Q: What is the target?

A: A protein containing the N-terminal domain of the co-chaperone DjlA, possibly shown as just one domain. The binder is a nanobody. Every structure and outcome here is computed, not measured.

Q: Target sequence: MLETSPMSPQDALVAVMVACSASDQNMRTAELVAITRMVNHMPIFGNYDPDRIQRVSRTVFDLFEEEDGLDALFGLIREALPEHLYETAYALACDVVTADGRHSQVELRMLEEVREELKIDRLHAAAIEWGARVRHMVV

Starting nanobody: EVKLVESGGGLVQPGGSLRLSCAASGSTRSFFTMGWYRQTPGKQRDLVADILLSGFARYGDSVKGRFTISRDNTKNTVYLQMNSLKPEDTAVYYCYGLLLRSGDYWGQGTQVTVSS

This is the structural model for those sequences.
């Protein structure tokens, strides 16, 4: 069910994370767990309603099925998300994709699409990607 | 039924050029990724080039600088301009497309032959 109210900046951050994950139709995927963890731990989300994660996810997946849906999705994201948070969005997406240690080529390709759509500086994108990798190393 | 149909293959002399086209039908959705793979007998399909909906393109190492991929999203069509062709470019070229959450689609292939 689509929300009729405007997308919040936090909704846009969740939307970017969801777009990059390879989550299936079930809400118990590793990426959805990682997104929930981010929402619960990062101050930028404050007291964000966890039920909105599922609603935003449905919106993203519905747009994936639409003719011009990906363009529409990034239009909504750019409208809702202040430009100074674009690199934050990219960082969260990289962390979600990196978190489970297994990621598909589709997820990697979507990270590239996000980088292009949000016009992330190539040097900054490389630094963000490196940071995500080192944060998710295991002993 | 989603179908990818290639055209533009053929026989060409070394140093020559060809332009491949691939049109998609049976889907109103834009492909997230469209591209080209090639296969020689006895070998696996290798990536030649692909291009994202945003226009971000990637190339196999052996074709960088010689081949250019482009797409027309309004026609769900992808193009491959192949310049400075070499005998080692001889292969069957397959159109490839990815619809998010629906999967991979492949064309039937078009022969490109580079021979004196």
């Amino acid at each position: 069910m689509l929300e009729t109210s405007p997308m919040s900046p936090q909704d846009a951050l969740v939307a970017v994370m969801v777009a990059c994950s390879a989550s299936d139709q079930n809400m118990r995927t590793a990426e959805l767990v990682a997104i929930t963890r981010m929402v619960n731990h990062m101050p930028i989300f404050g007291n964000y309603d966890p039920d909105r994660i599922q609603r935003v996810s449905r919106t993203v997946f519905d747009l994936f099925e639409e003719e011009d849906g990906l363009d529409a999705l990034f239009g909504l994201i750019r409208e809702a998300l202040p430009e100074h948070l674009y690199e934050t969005a990219y960082a969260l997406a990289c962390d979600v994709v990196t978190a489970d240690g297994r990621h598909s080529q589709v997820e990697l390709r979507m990270l590239e699409e996000v980088r292009e759509e949000l016009k992330i500086d190539r040097l900054h994108a490389a630094a963000i990607e490196w940071g995500a990798r080192v944060r998710h190393m295991v002993v | 039924e989603v179908k990818l149909v290639e055209s533009g293959g053929g026989l060409v002399q070394p140093g020559g050029s060809l332009r491949l086209s691939c049109a998609a039908s049976g889907s109103t959705r834009s492909f997230f990724t469209m591209g080209w793979y090639r296969q020689t007998p006895g070998k696996q399909r290798d990536l030649v080039a692909d291009i994202l909906l945003s226009g971000f393109a990637r190339y196999g190492d052996s074709v960088k600088g010689r081949f250019t991929i482009s797409r027309d999203n309004t026609k769900n069509t992808v193009y491959l301009q192949m310049n400075s062709l070499k005998p080692e470019d001889t292969a069957v070229y397959y159109c490839y497309g990815l619809l998010l959450r629906s999967g991979d689609y492949w064309g039937q292939g078009t022969q490109v032959t580079v021979s004196s």

What does the site look like?

A: It is mostly helical and rich in acids. Target Phe61, Phe64, Leu70, Val106 and Met110 offer hydrophobic surface, while Arg109 and Arg115 lie among Glu112, Glu113 and Glu116. Loops at Ala22 to Gln25 and Glu66 to Asp68 complete it. Numbering is sequential along each chain, without an antibody scheme.

Q: Should the binder's CDR2 substitution Ser54Asn go into affinity maturation?

A: No; it is predicted to undermine binding badly. Ser54 hydrogen-bonds to target Glu113 through both backbone and side chain. The variant has no reliable docked structure, but the larger amide may fit poorly where a small hydroxyl sits.

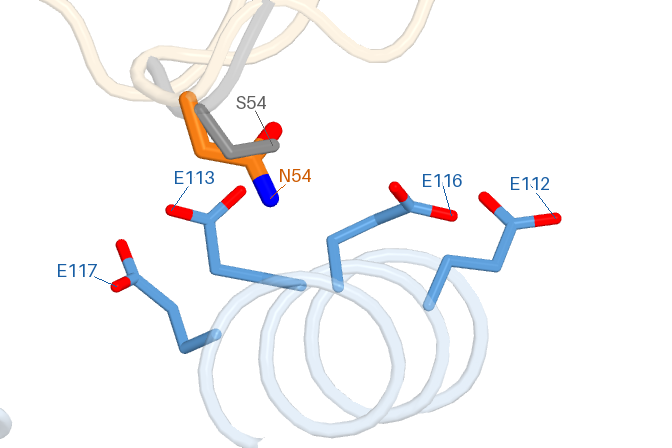
Ser54Asn laid onto the earlier pose, with the old side chain gray, the new one orange, and target Glu112, Glu113, Glu116 and Glu117 blue. In every panel, a dashed line is a polar contact in that particular model; a bond that most other predictions lack is treated as absent in the text.

Q: Is Arg29Tyr, in CDR1, expected to keep, gain or lose binding?

A: Likely to lose a great deal. Arg29 forms a salt bridge with target Glu65 and a hydrogen bond to the Phe64 backbone. Tyrosine cannot supply that charge, a possible cause, though the variant's placement is uncertain.

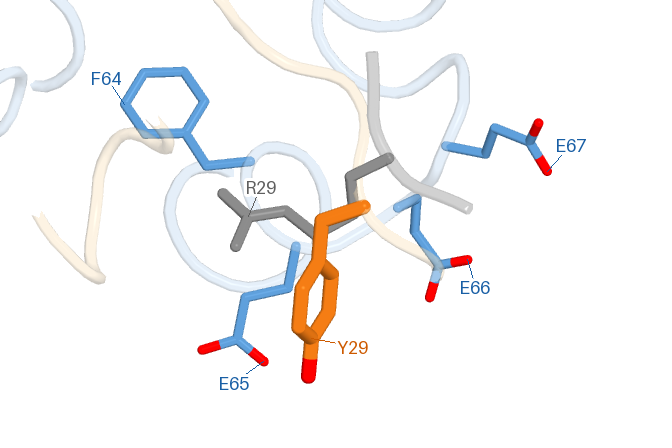
Arg29Tyr beside target Phe64, Glu65, Glu66 and Glu67.

Q: Give a verdict on Ser30Arg in CDR1 with Phe56Lys in CDR2: tighter, looser or the same?

A: Looser, by prediction. Ser30 only grazes target Asp68, while the Phe56 ring rests against Glu112 and Glu116. Positive charges look suited to these acids, yet no dependable complex emerges, and neither substitution can be singled out.

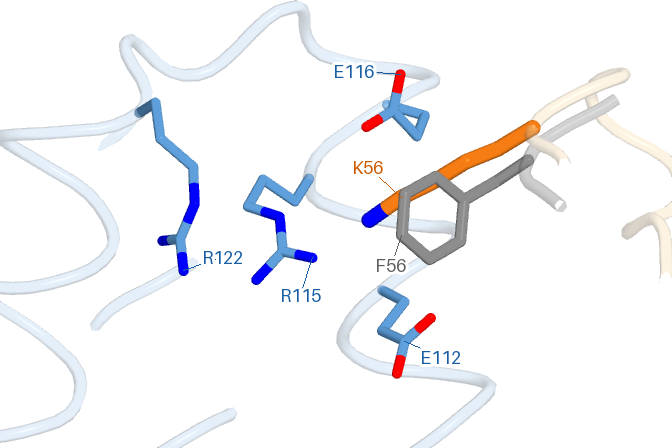
Phe56Lys with target Glu112, Arg115, Glu116 and Arg122.

Q: Up, down or flat: how does Phe56His with CDR3's Leu100Val affect binding?

A: Far down in the model, with no trustworthy pose. Leu100 lies against target Phe64 and Met110, which the shorter valine may struggle to reach. Histidine also offers Glu112 and Glu116 a smaller ring. Either could matter.

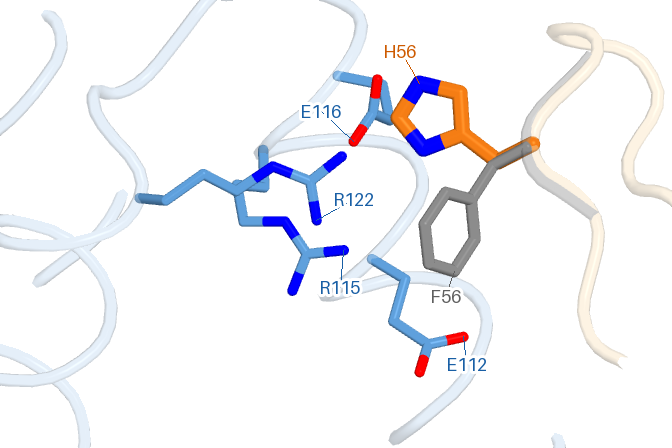
Phe56His overlaid on the earlier pose, near target Glu112, Arg115 and Glu116.

Q: Following Thr33Asp in CDR1 and Ser54Asn, how does the binder compare with the running best?

A: It is predicted to bind far worse, and its position is unresolved. Thr33 hydrogen-bonds to target Arg109, with which aspartate could in principle pair. But Ser54Asn is already costly alone, so this round says little about aspartate.

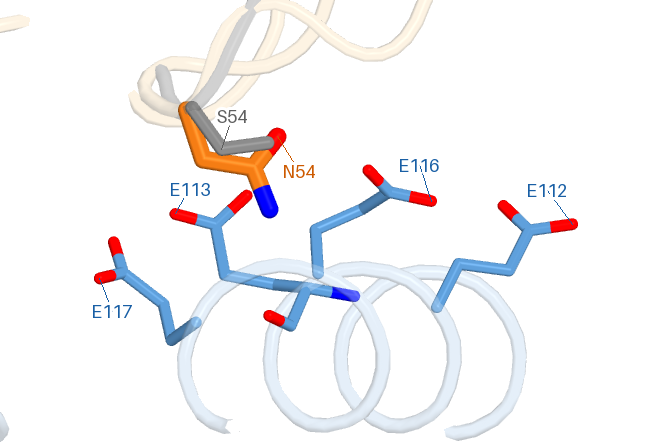
Ser54Asn superimposed on the earlier pose, near target Glu113 and Glu116.

Q: How does Leu52Phe, in CDR2, change affinity?

A: The prediction lowers it sharply. Leu52 nestles against target Arg109, Glu112 and Glu113, whose side-chain stems offer nonpolar surface. A rigid ring may suit that space poorly, although no credible pose is available to check.

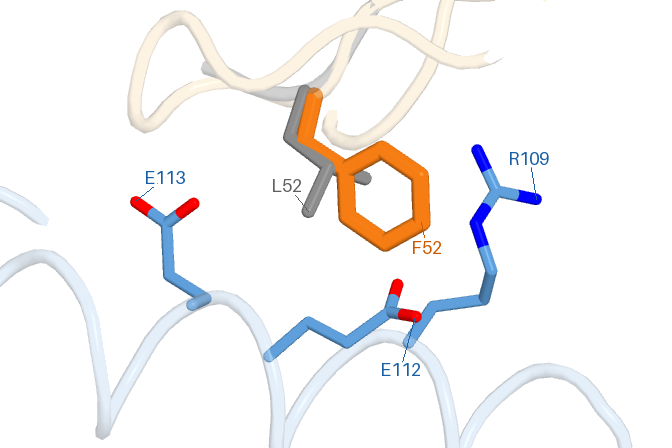
Leu52Phe placed on the earlier pose, among target Arg109, Glu112 and Glu113.

Q: Should Phe56Tyr, together with Leu98His in CDR3, go into affinity maturation?

A: Yes; the pair is predicted to boost binding and becomes the running best. Tyr56 keeps the ring against target Glu112 and Glu116 and adds a hydrogen bond to Arg115, presumably through its hydroxyl. His98 retains leucine's contact with Val106 and also reaches Asp24. Binder Phe32 now meets Val106 too. The credit cannot be divided.

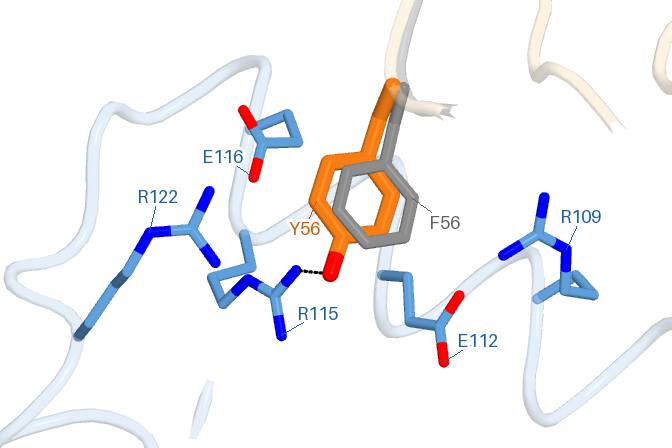
Phe56Tyr with target Arg109, Glu112, Arg115 and Glu116.

Q: Is Arg101Met, in CDR3, expected to keep, gain or lose binding?

A: Likely to gain, so it carries forward. In the running best, Arg101 hydrogen-bonds to target Ser23, Gln25 and Asn26, forms a salt bridge with Glu65, and lies against Phe61 and Phe64. Met101 gives up the polar bonds and settles against Gln25, Phe61, Phe64 and Glu65. Binder Phe32 and Leu100 lose touch with Val106 and Ser23, respectively. Despite these losses, a flexible, uncharged chain seems to suit the aromatic patch better.

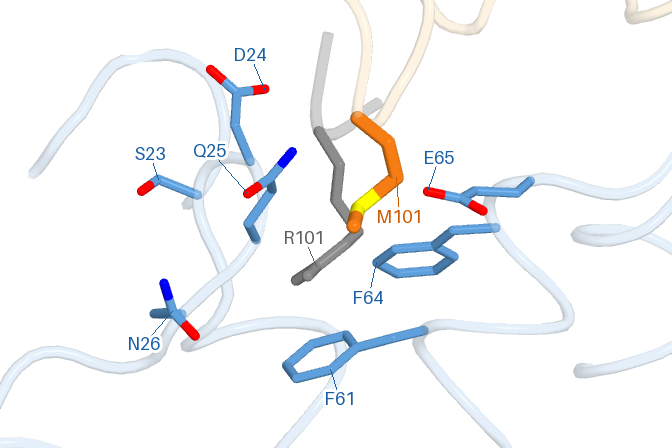
Arg101Met with target Ser23, Gln25, Asn26, Phe61, Phe64 and Glu65.

Q: Give a verdict on Ser30Asp: tighter, looser or the same?

A: Much looser, as predicted, and without a convincing pose. Ser30 has no consistent target contact, so lost contacts do not explain it. Repulsion from the acidic loop around target Asp68 is one possibility.

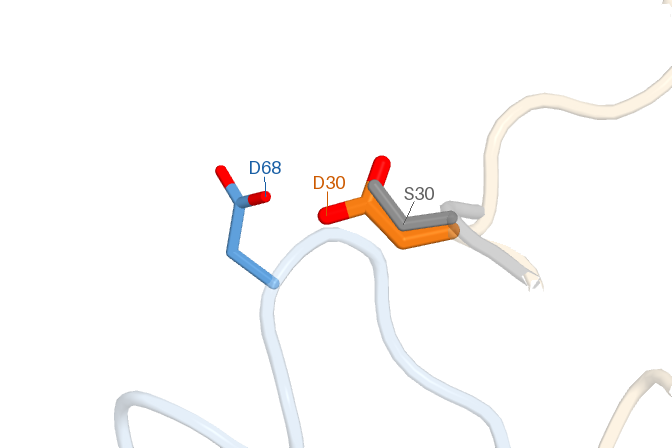
Ser30Asp overlaid on the earlier pose, near target Asp68.

Q: Up, down or flat for Thr28Arg in CDR1 with Leu53Pro in CDR2?

A: Up in the model, making this the running best. Arg28, like threonine, only brushes target Glu67. Pro53 keeps leucine's contact with Leu70 and adds Glu113, while binder Thr33 comes to rest against Arg109. Proline may steady the loop and arginine may complement the acidic surface, but neither is tested alone.

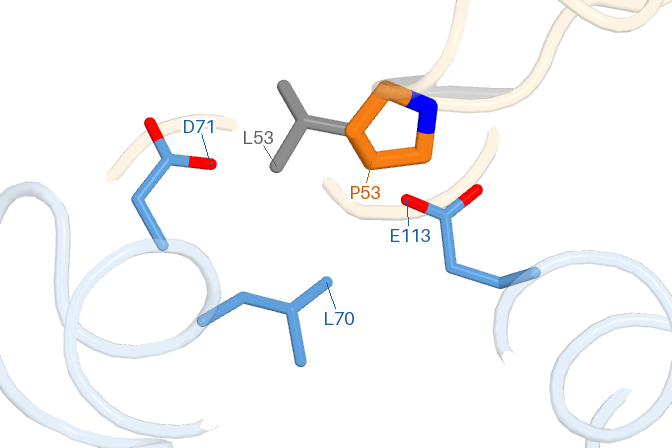
Leu53Pro beside target Leu70, Asp71 and Glu113.

Q: Following Arg29Lys and CDR2's Ile51Trp, how does the binder compare with the running best?

A: Its predicted binding is worse. Lys29 makes a salt bridge with target Glu65 but loses arginine's hydrogen bond to the Phe64 backbone and its contact with Glu66. Trp51, like isoleucine, scarcely meets Arg109. Elsewhere, binder Thr33 leaves Arg109, Ser54 leaves Glu116, and Tyr56 loses its bond to Arg115. Charge alone may not replace arginine, though tryptophan could equally be responsible.

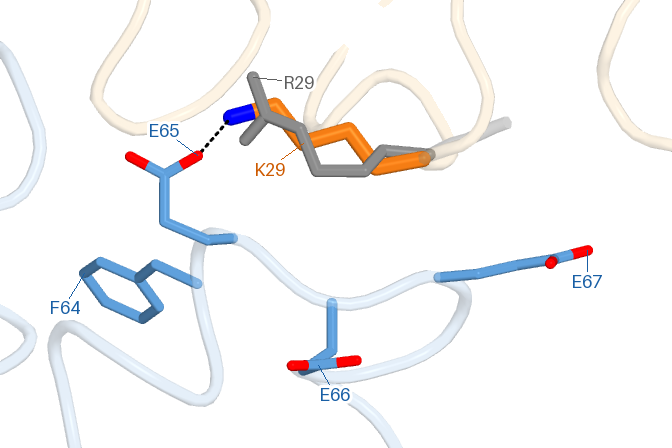
Arg29Lys with target Phe64, Glu65, Glu66 and Glu67.

Q: How do Leu100Asn and Met101Trp together change affinity?

A: The model lowers it greatly. Leu100 sits against target Ser23, Phe64 and Met110, whereas Asn100 only skims Phe64, Val106 and Met110. Trp101 keeps Gln25, Phe61 and Phe64, leaves Glu65, and adds Ala22 and a hydrogen bond to the Asp24 backbone. Binder Arg29, Thr33 and Arg58 also lose contacts. A polar residue on hydrophobic surface is a plausible cause, but so is tryptophan's bulk.

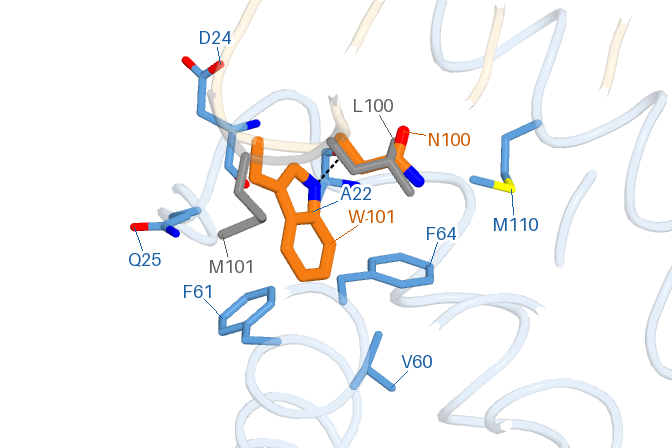
Met101Trp and Leu100Asn with target Ala22, Asp24, Phe61, Phe64 and Met110.

Q: Should Arg29Tyr with Met101Ile go into affinity maturation?

A: No; predicted binding falls steeply, and the variant cannot be placed reliably. Both original residues engage target Phe64 and Glu65. Arg29Tyr is damaging alone in the starting design, so isoleucine's effect remains unknown.

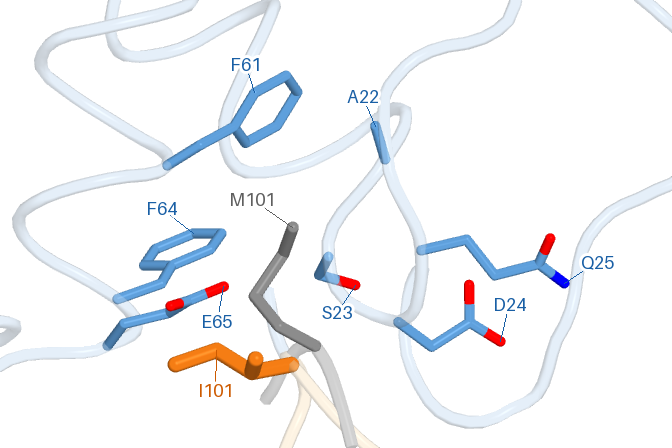
Met101Ile laid onto the earlier pose, near target Gln25, Phe61, Phe64 and Glu65.

Q: Is Met101Leu expected to keep, gain or lose binding?

A: Likely to keep it, and the running best retains methionine. Leu101 still meets target Gln25, Phe64 and Glu65 but misses Phe61, and binder Arg58 loses its hydrogen bond to Gln105. A similarly sized hydrophobic chain appears sufficient.

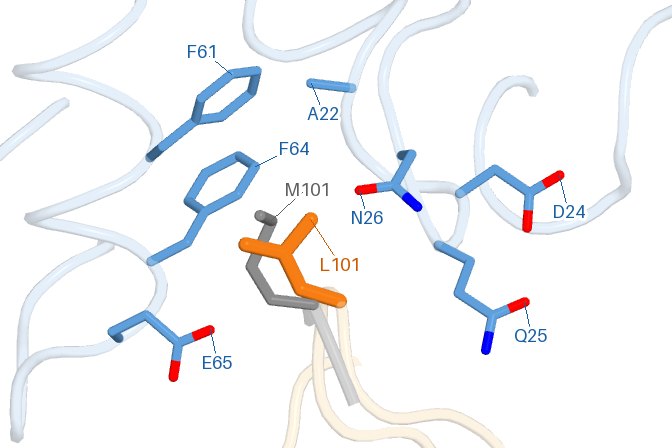
Met101Leu with target Gln25, Phe61, Phe64 and Glu65.

Q: Give a verdict on Ile51Trp with Leu52Phe: tighter, looser or the same?

A: Far looser, by prediction. Trp51 lacks even isoleucine's faint contact with target Arg109. Phe52 keeps Arg109 and Glu112 but loses Glu113. Binder Arg58 gains a salt bridge with Glu112, yet Ser54 parts from Glu116, and Tyr56 from Glu112 and Arg115. Added bulk may displace CDR2, consistent with Leu52Phe alone.

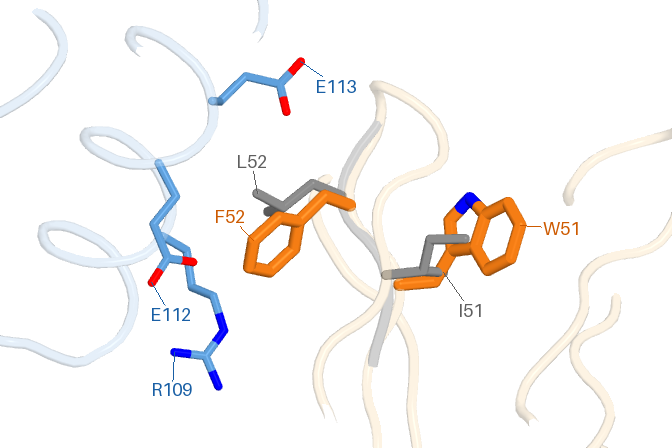
Leu52Phe and Ile51Trp near target Arg109, Glu112 and Glu113.

Q: Up, down or flat for Ser54Arg with Met101Ala?

A: Far down in the model. Arg54 trades serine's hydrogen bonds to target Glu113 for salt bridges with Asp71 and Glu117, coming near the like-charged Arg78. Binder Pro53 also loses Glu113. Ala101 hardly reaches Gln25, Phe64 or Glu65. Binder Tyr56 gains a hydrogen bond to Arg109 and Leu100 gains Leu70, but these apparently cannot compensate. Either substitution could drive the drop.

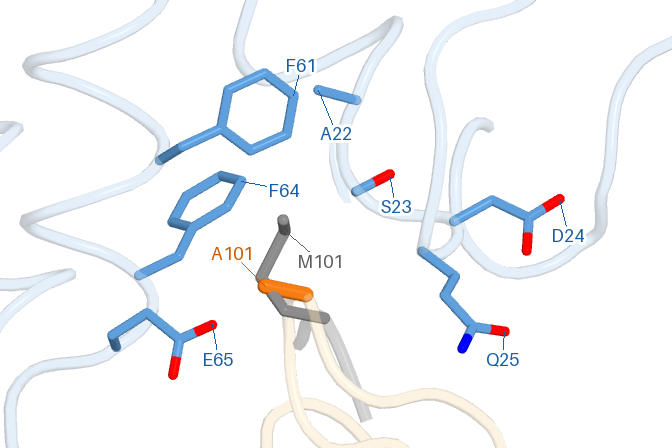
Met101Ala with target Gln25, Phe61, Phe64 and Glu65.

Q: Following Phe32Leu in CDR1 and Ser54Asn, how does the binder compare with the running best?

A: It is predicted to bind far worse. Phe32 spans target Leu70, Val106, Arg109, Met110 and Glu113; Leu32 keeps only Met110 and Glu113. Asn54 retains a side-chain hydrogen bond to Glu113 but loses the backbone one. Binder Tyr56 loses its Arg115 bond, Leu100 swaps Met110 for Leu70, and His98 gains a bond to the Ser23 backbone. The ring's coverage probably matters, though Ser54Asn is costly by itself.

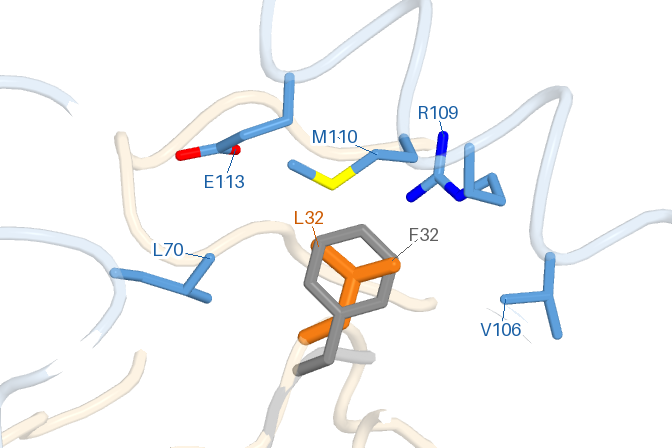
Phe32Leu among target Leu70, Val106, Arg109, Met110 and Glu113.

Q: Which design is best overall?

A: The one from round ten, carrying Thr28Arg, Leu53Pro, Phe56Tyr, Leu98His and Arg101Met. It is predicted to bind far better than the start, with a confidently modelled interface.

Final sequence: EVKLVESGGGLVQPGGSLRLSCAASGSRRSFFTMGWYRQTPGKQRDLVADILPSGYARYGDSVKGRFTISRDNTKNTVYLQMNSLKPEDTAVYYCYGHLLMSGDYWGQGTQVTVSS

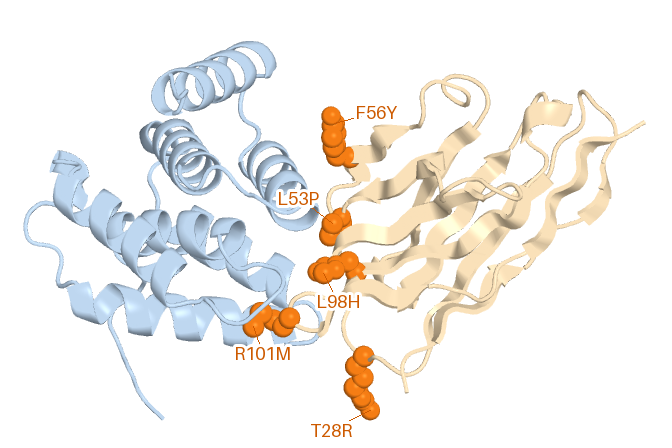
The final complex, with the target pale blue, the binder pale orange, and side chains differing from the start as orange spheres.

Q: What does this target want from a binder?

A: The predictions favor covering its hydrophobic surface: binder Phe32 across target Leu70, Val106 and Met110, Leu100 against Phe64 and Met110, and methionine or leucine at 101 beside Phe64. The evidence is clearest at 101, where substitutions are tested alone.

Along the charged helix, they favor compact binder residues: Leu52 against target Arg109, Glu112 and Glu113, and Ser54 hydrogen-bonding to Glu113. Binder Arg29 suits the Phe64 backbone and Glu65. Binder Asp50 pairs with Arg109, though it is never varied. Tyr56, which reaches target Arg115, is favored together with His98, as is Pro53 with Arg28.

They disfavor tyrosine at binder position 29, aspartate at 30, phenylalanine at 52 and asparagine at 54. Less certainly, they argue against tryptophan at 51 and against shrinking 32, 100 or 101. Extra salt bridges do not guarantee better predicted binding here; a close fit appears to count for more.